# Reading a minibinder's interface with a Mesorhizobium response regulator

The starting design is a helical minibinder of 67 residues that rests its first and fourth helices against a helix of its target, a response regulator from an unclassified Mesorhizobium.

Target sequence: MALDDRACCPTRTPSANPNESRVGQPVAAALPTRILVVEDDFLISLEMESTLTAAGFEVVVVGSGEEALDSAAADRPDLVVMDIRLSGAMDGIQTALELFRIYGLRSVFATAHSDSDVRARAAPAEPLGWLVKPYTPASLLSAIRSALRSGSSSAG

Starting design: SAARAEALRMFLLLARRVGIDPRPLERLLRDPGATGEEIRRVVEREYRDYPQMEEFAERLVREIEAQ

Predicted complex (target, then binder):
Amino acid sequence: MALDDRACCPTRTPSANPNESRVGQPVAAALPTRILVVEDDFLISLEMESTLTAAGFEVVVVGSGEEALDSAAADRPDLVVMDIRLSGAMDGIQTALELFRIYGLRSVFATAHSDSDVRARAAPAEPLGWLVKPYTPASLLSAIRSALRSGSSSAG
Amino acid sequence: SAARAEALRMFLLLARRVGIDPRPLERLLRDPGATGEEIRRVVEREYRDYPQMEEFAERLVREIEAQ
Repeated sequence: MALDDRACCPTRTPSANPNESRVGQPVAAALPTRILVVEDDFLISLEMESTLTAAGFEVVVVGSGEEALDSAAADRPDLVVMDIRLSGAMDGIQTALELFRIYGLRSVFATAHSDSDVRARAAPAEPLGWLVKPYTPASLLSAIRSALRSGSSSAG
Repeated sequence: SAARAEALRMFLLLARRVGIDPRPLERLLRDPGATGEEIRRVVEREYRDYPQMEEFAERLVREIEAQ
């Protein structure tokens, strides 16, 4: 089965009629950065969403690896925040590897422990950062902003 | 307070996620004098069928009572 996002098809949609959209073109710089949060703990995900939306990000929250794949297929995020421990069939590292393989999406991992074994498992997904629990709203935002600087900001 | 403002923001997001009427608890969160017992009582009365609300309320009351 071939996954076709490696071609540069539809990542930037110029399909608007040039004369129709010359003045009314959406300003891409006005679109908020979209973050996919993959977290199965209800309160943790609520706190993350609250923090990130207050900072001006557009946020989608899903509770499983399967939902993360479905969400990214439907509407690609710019960045993923990935809890390593997910209770479904896929853990967070497996999910991040699939998102990277299929879409080139990179993740900031949220974890209680980021020892050498965890980092080695995650390395093929080219992580953008690590957020060690417990974290504060400030450290979450710092990790996200750092990830956006080090990753490609052209994900628009 | 800042804690109550954050709690209100979180609750409004929760209400949107779950599809519940936020007004009963929103009113209490805007009242700086509302106690943890009053919050627990409103949640038991108005949001009893929503396990997400029970979980949220327990966290919220713990934070208020730690003040």

Every statement about binding here comes from prediction, with structures and outcomes alike computed rather than measured.

On binder helix 1, Arg9, Met10, Leu13 and Leu14 cover a stretch of the target from Phe42 to Ala54, while Arg17 hydrogen-bonds to target Ser45 and forms a salt bridge with target Glu49. From binder helix 4, Gln52, Glu55, Phe56 and Arg59 gather around the target's hydrophobic Phe42, Leu43 and Leu46.

## 1. R30E and R59F

What happens with R30E in helix 2 and R59F in helix 4? The variant ranks higher and becomes the running best, carrying both edits forward.

Binder Arg59 lies against target Leu43 and pairs with target Glu47; phenylalanine keeps the first contact and gives up the salt bridge. Binder Glu55 and Phe56 now reach target Phe42, though Phe56 leaves target Leu43. A ring may suit this hydrophobic patch, but R30E could contribute despite having no steady target contact.

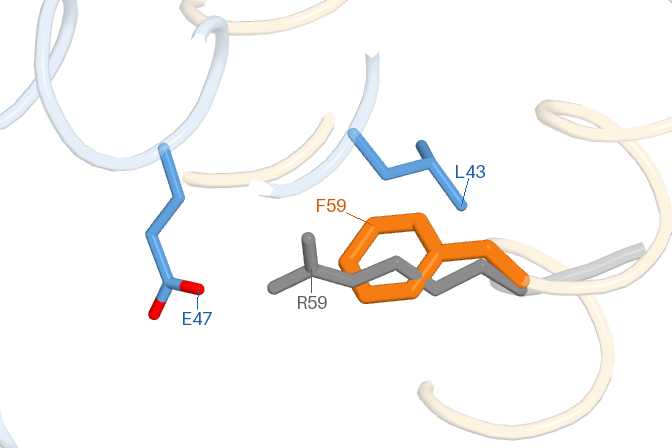
R59F beside target Leu43 and Glu47, with the old side chain gray, the new one orange and target residues blue. The close-ups each come from a single predicted structure, whose polar contacts are dashed; the text follows the consensus of the predictions, so the two can differ.

## 2. L14F, R41D and F56Y

Do L14F and F56Y, together with R41D, improve the fit? Predicted binding is far weaker, and the binder has no reliable placement.

In the running best, binder Leu14 and Phe56 both touch target Phe42 and Leu46, while binder Arg41 in helix 3 has no steady target partner. A bulkier ring and an added hydroxyl may disturb the shared nonpolar surface, though their effects cannot be separated.

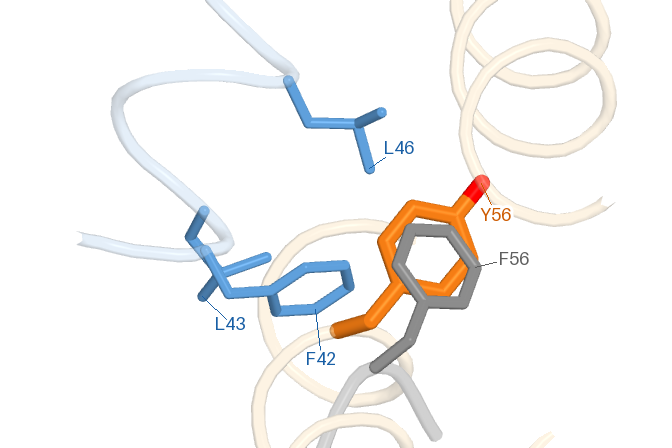
F56Y with target Phe42, Leu43 and Leu46.

## 3. E6Q, R9M and E55P

How does the design take E6Q and R9M in helix 1, with E55P in helix 4? It ranks far lower.

Binder Glu6 and Arg9 each hydrogen-bond to target Ser50. Gln6 keeps that bond and adds one to target Thr51, while Met9 exchanges its bond for packing along target Ser50, Thr53 and Ala54. Binder Glu55 meets target Phe42 and Leu43, but proline only grazes the latter. Binder Phe56 also loses target Phe42, and binder Arg17 loses target Val61. Proline lacks a backbone hydrogen-bond donor, so it may distort helix 4.

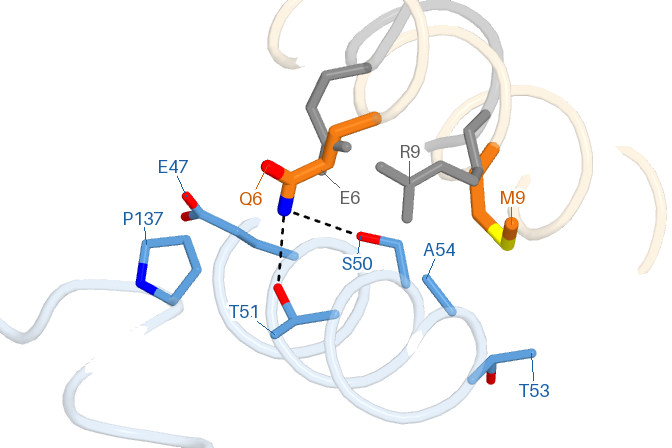
R9M and E6Q near target Ser50, Thr51, Thr53 and Ala54.

## 4. L14V, R17A and E55F

Suppose L14V and R17A shorten two side chains while E55F adds a ring: what follows? A large predicted loss follows, with no dependable arrangement of the complex.

Alanine cannot reproduce binder Arg17's bonds to target Ser45 and Glu49, and valine has less reach toward target Phe42 and Leu46 than binder Leu14. E55F removes a negative charge near target Asp41, but any relief seems to be outweighed.

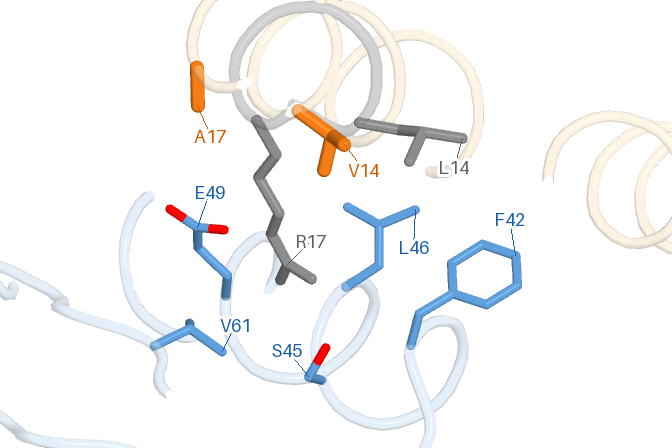
R17A and L14V overlaid on the running best's pose, near target Phe42, Ser45, Leu46 and Glu49.

## 5. M10R and L14F

What do M10R and L14F do, one turn apart on helix 1? They make predicted binding much weaker and leave the binder's position uncertain.

Binder Met10 lies across target Leu46 and Glu47. Arginine might pair with that glutamate, but it would also bring charge beside the leucine, which binder Leu14 helps to cover. Either edit could upset this packing.

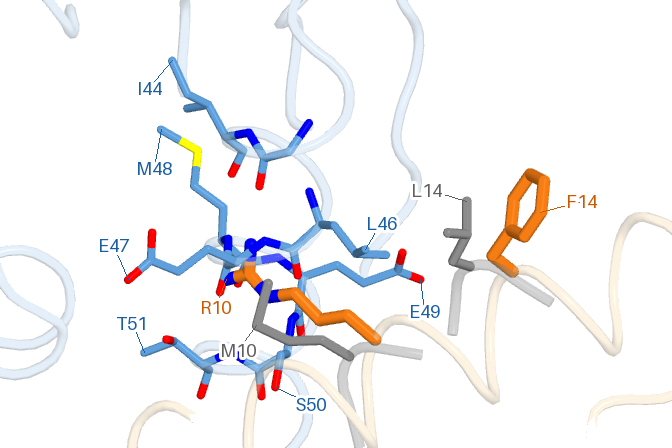
M10R and L14F overlaid on the running best's pose, near target Leu43, Leu46, Glu47 and Ser50.

## 6. M10V and Q52V

Where do two valines, M10V and Q52V, leave the design? It ranks far below the running best, without a trustworthy pose.

Valine is short and branches near the backbone, so it may miss target Leu46 and Glu47, which binder Met10 reaches, or target Phe42, which binder Gln52 touches. It is also less favorable in helices than either original residue.

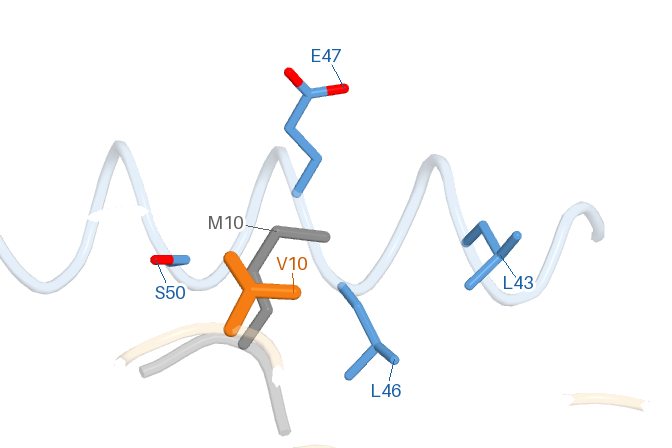
M10V with target Leu43, Leu46, Glu47 and Ser50.

## 7. E6S, R9H and L13N

How does helix 1 fare with the polar edits E6S, R9H and L13N? The predicted loss is large, and no clear binding position emerges.

Shorter side chains may miss the hydrogen bonds that binder Glu6 and Arg9 make to target Ser50. Binder Leu13 rests against target Glu49 and Ser50. Even polar residues offer carbon atoms for packing, which leucine may cover better than asparagine.

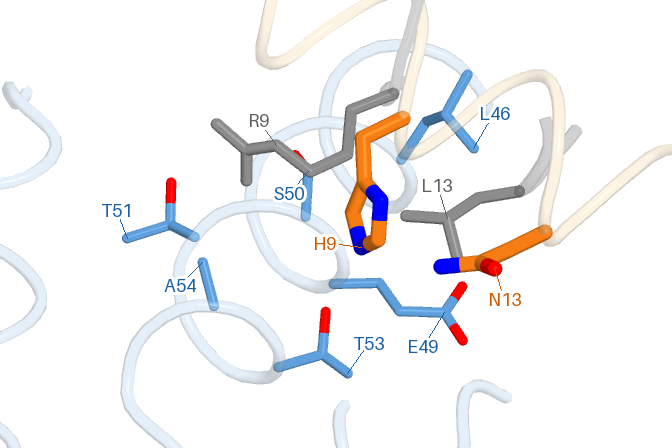
L13N and R9H overlaid on the running best's pose, near target Glu49, Ser50, Thr53 and Ala54.

## 8. L13Y and E55V

What comes of pairing L13Y with E55V? Predicted binding is far weaker, and the new contacts cannot be trusted.

Tyrosine may be too large for binder Leu13's place against target Glu49 and Ser50. Valine removes binder Glu55's charge near target Asp41, but could sacrifice its reach to target Phe42 and Leu43.

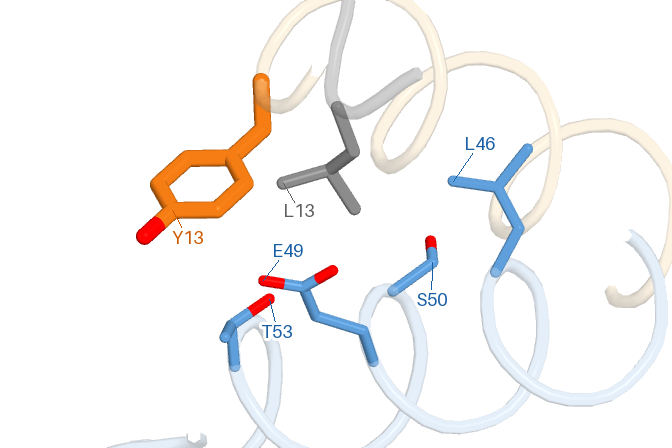
L13Y overlaid on the running best's pose, beside target Leu46, Glu49, Ser50 and Thr53.

## 9. L13Y and F59Y

And if L13Y comes with F59Y? This variant also ranks far lower, with its placement unresolved.

F59Y adds a hydroxyl to the ring that meets target Leu43, a side chain unable to hydrogen-bond. The repeated L13Y raises suspicion of crowding at target Glu49 and Ser50, although neither variant tests it alone.

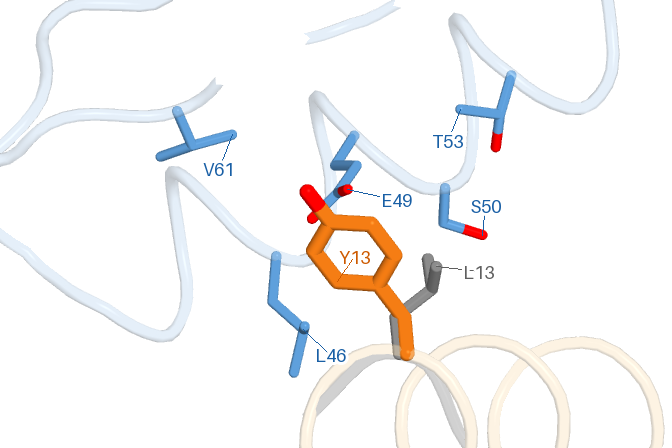
L13Y overlaid on the running best's pose, with target Leu46, Glu49, Ser50, Thr53 and Val61.

## 10. R9W and E55F

Do two aromatic edits, R9W and E55F, help or hurt? They bring a large predicted loss and no convincing pose.

Rigid tryptophan may be unable to reproduce binder Arg9's hydrogen bond to target Ser50. Binder Phe55 looks chemically suited to target Phe42 and Leu43, yet both variants carrying it rank far lower, so a hydrophobic match is no guarantee.

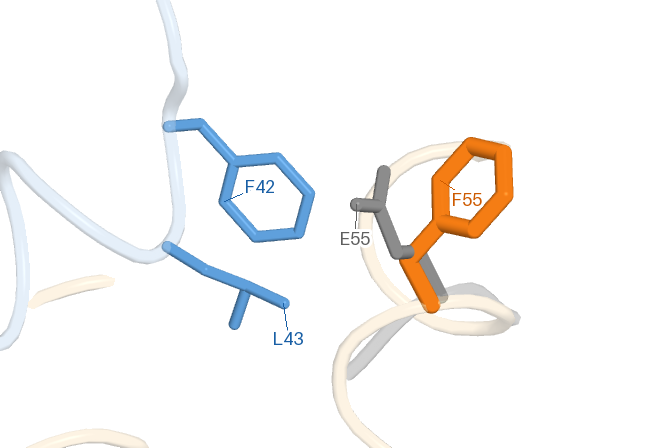
E55F overlaid on the running best's pose, beside target Phe42 and Leu43.

## 11. L14F and E26D

What does L14F do when its only companion is E26D in helix 2? The design ranks far lower.

Binder Phe14 touches target Phe42 and Leu46 just as leucine does, and binder position 26 has no steady target contact either way. The contacts do not explain the loss. Still, all three variants containing L14F fall sharply, suggesting that leucine's shape fits better.

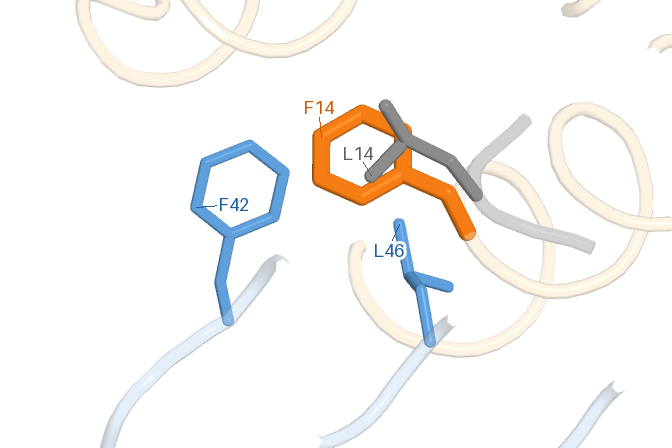
L14F against target Phe42 and Leu46.

## 12. A7Y, F11T and Q52E

How do A7Y and F11T in helix 1 combine with Q52E in helix 4? Predicted binding is stronger, and all three edits enter the running best.

Binder Glu52 keeps glutamine's contact with target Phe42, while binder positions 7 and 11 have no steady target partner before or after. Binder Arg9 gains packing against target Ser50 and Ala54 as binder Glu6 loses its hydrogen bond to that serine. Helix 1 may settle differently, but no single edit can take the credit.

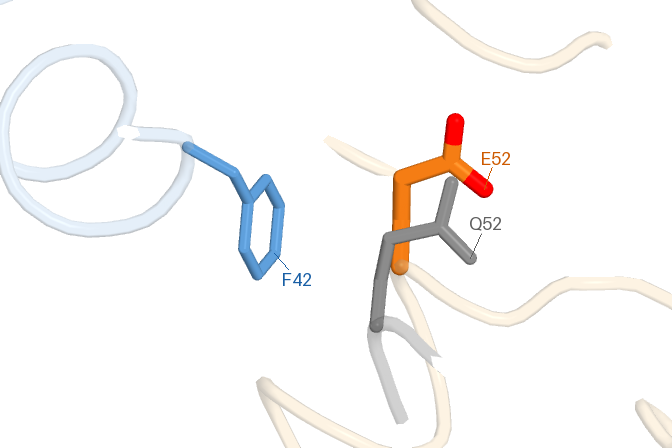
Q52E beside target Phe42.

## 13. L12R and V18L

What about L12R and V18L, both in helix 1? They give a predicted gain, and this variant becomes the running best.

Neither position steadily touches the target before or after, so the contacts leave the gain unexplained. Leucine favors helices more than valine does, and arginine suits solvent exposure, so the benefit may lie within the binder itself.

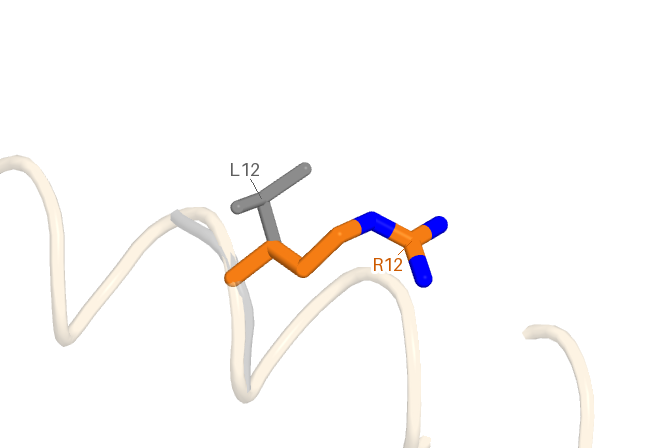
L12R, with the previous binder overlaid on the new pose and no target residue near enough to draw.

## 14. E52N and E55Q

Does it matter if E52N and E55Q remove two negative charges from helix 4? The ranking is essentially unchanged, and the running best keeps its glutamates.

Both amides touch target Phe42, as the glutamates do. These positions appear to contribute through packing more than through charge.

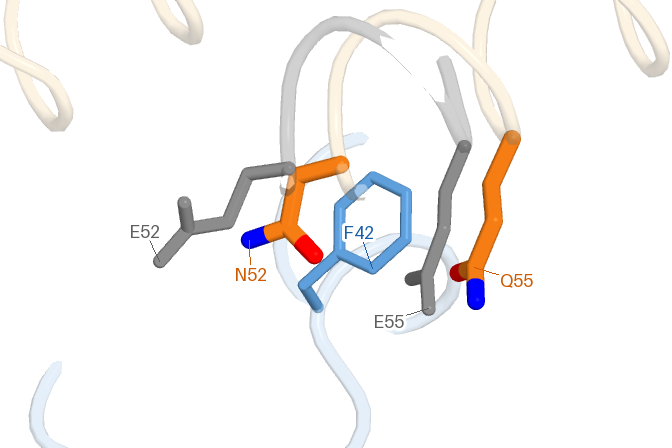
E55Q and E52N beside target Phe42.

## 15. R17L and F59V

What follows from the aliphatic edits R17L and F59V? Predicted binding becomes much weaker, and the complex cannot be modelled reliably.

Leucine cannot supply binder Arg17's hydrogen bonds to the backbone and side chain of target Ser45, or its salt bridge with target Glu49. Valine offers less surface than binder Phe59, which now spans target Leu43 and Glu47. Either change could account for the drop.

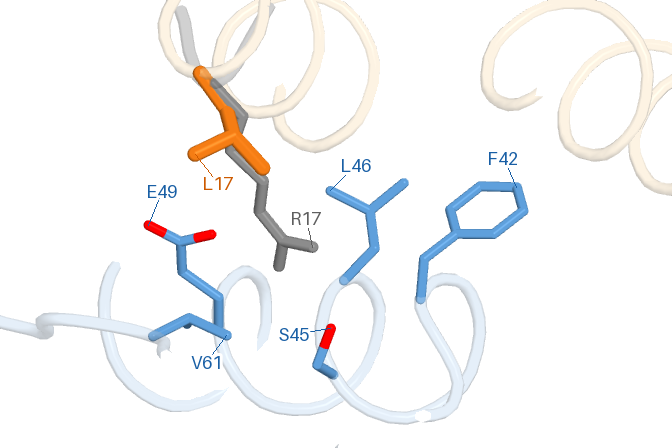
R17L overlaid on the running best's pose, near target Ser45, Leu46 and Glu49.

## 16. E6S, L13Y and R17I

How do E6S, L13Y and R17I work together along helix 1? The variant ranks far lower and has no settled pose.

Binder Glu6 now only brushes target Ser50, so the other edits seem likelier causes. Tyrosine again adds bulk where binder Leu13 meets target Glu49 and Ser50, and isoleucine lacks the charged group that ties binder Arg17 to target Ser45 and Glu49.

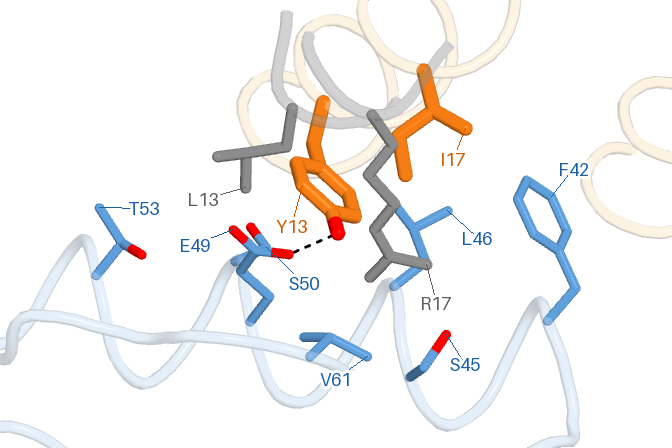
L13Y and R17I near target Ser45, Leu46, Glu49 and Ser50.

## The resulting design and what the target favors

The overall best is variant 13, which ranks far higher than the start and has a confidently predicted interface. It carries A7Y, F11T, L12R, V18L, R30E, Q52E and R59F.

Final design: SAARAEYLRMTRLLARRLGIDPRPLERLLEDPGATGEEIRRVVEREYRDYPEMEEFAEFLVREIEAQ

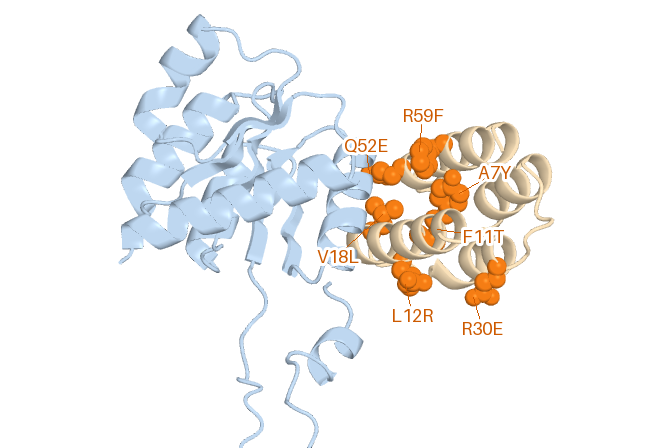
The whole final complex, with the target pale blue, the binder pale orange and side chains that differ from the start as orange spheres.

The predictions favor a binder that covers the target's Phe42, Leu43 and Leu46 with well-fitted nonpolar side chains: flexible Met10 and aliphatic Leu14 from helix 1, and aromatic Phe56 and Phe59 from helix 4. Farther along, they favor binder Leu13 against target Glu49 and Ser50, flanked by two long hydrogen-bond donors, binder Arg9 for target Ser50 and binder Arg17 for target Ser45 and Glu49. Binder positions 52 and 55 accept the acids or amides tried beside target Phe42. Positions outside the interface also deserve attention, since every predicted gain includes an edit there.

Because the edits come in groups, the cautions are inferences. In the binder, the predictions argue against rings at 13 or 14, replacing Met10 or Arg17, adding hydroxyls to Phe56 or Phe59, and placing proline or valine on the contact face of helix 4.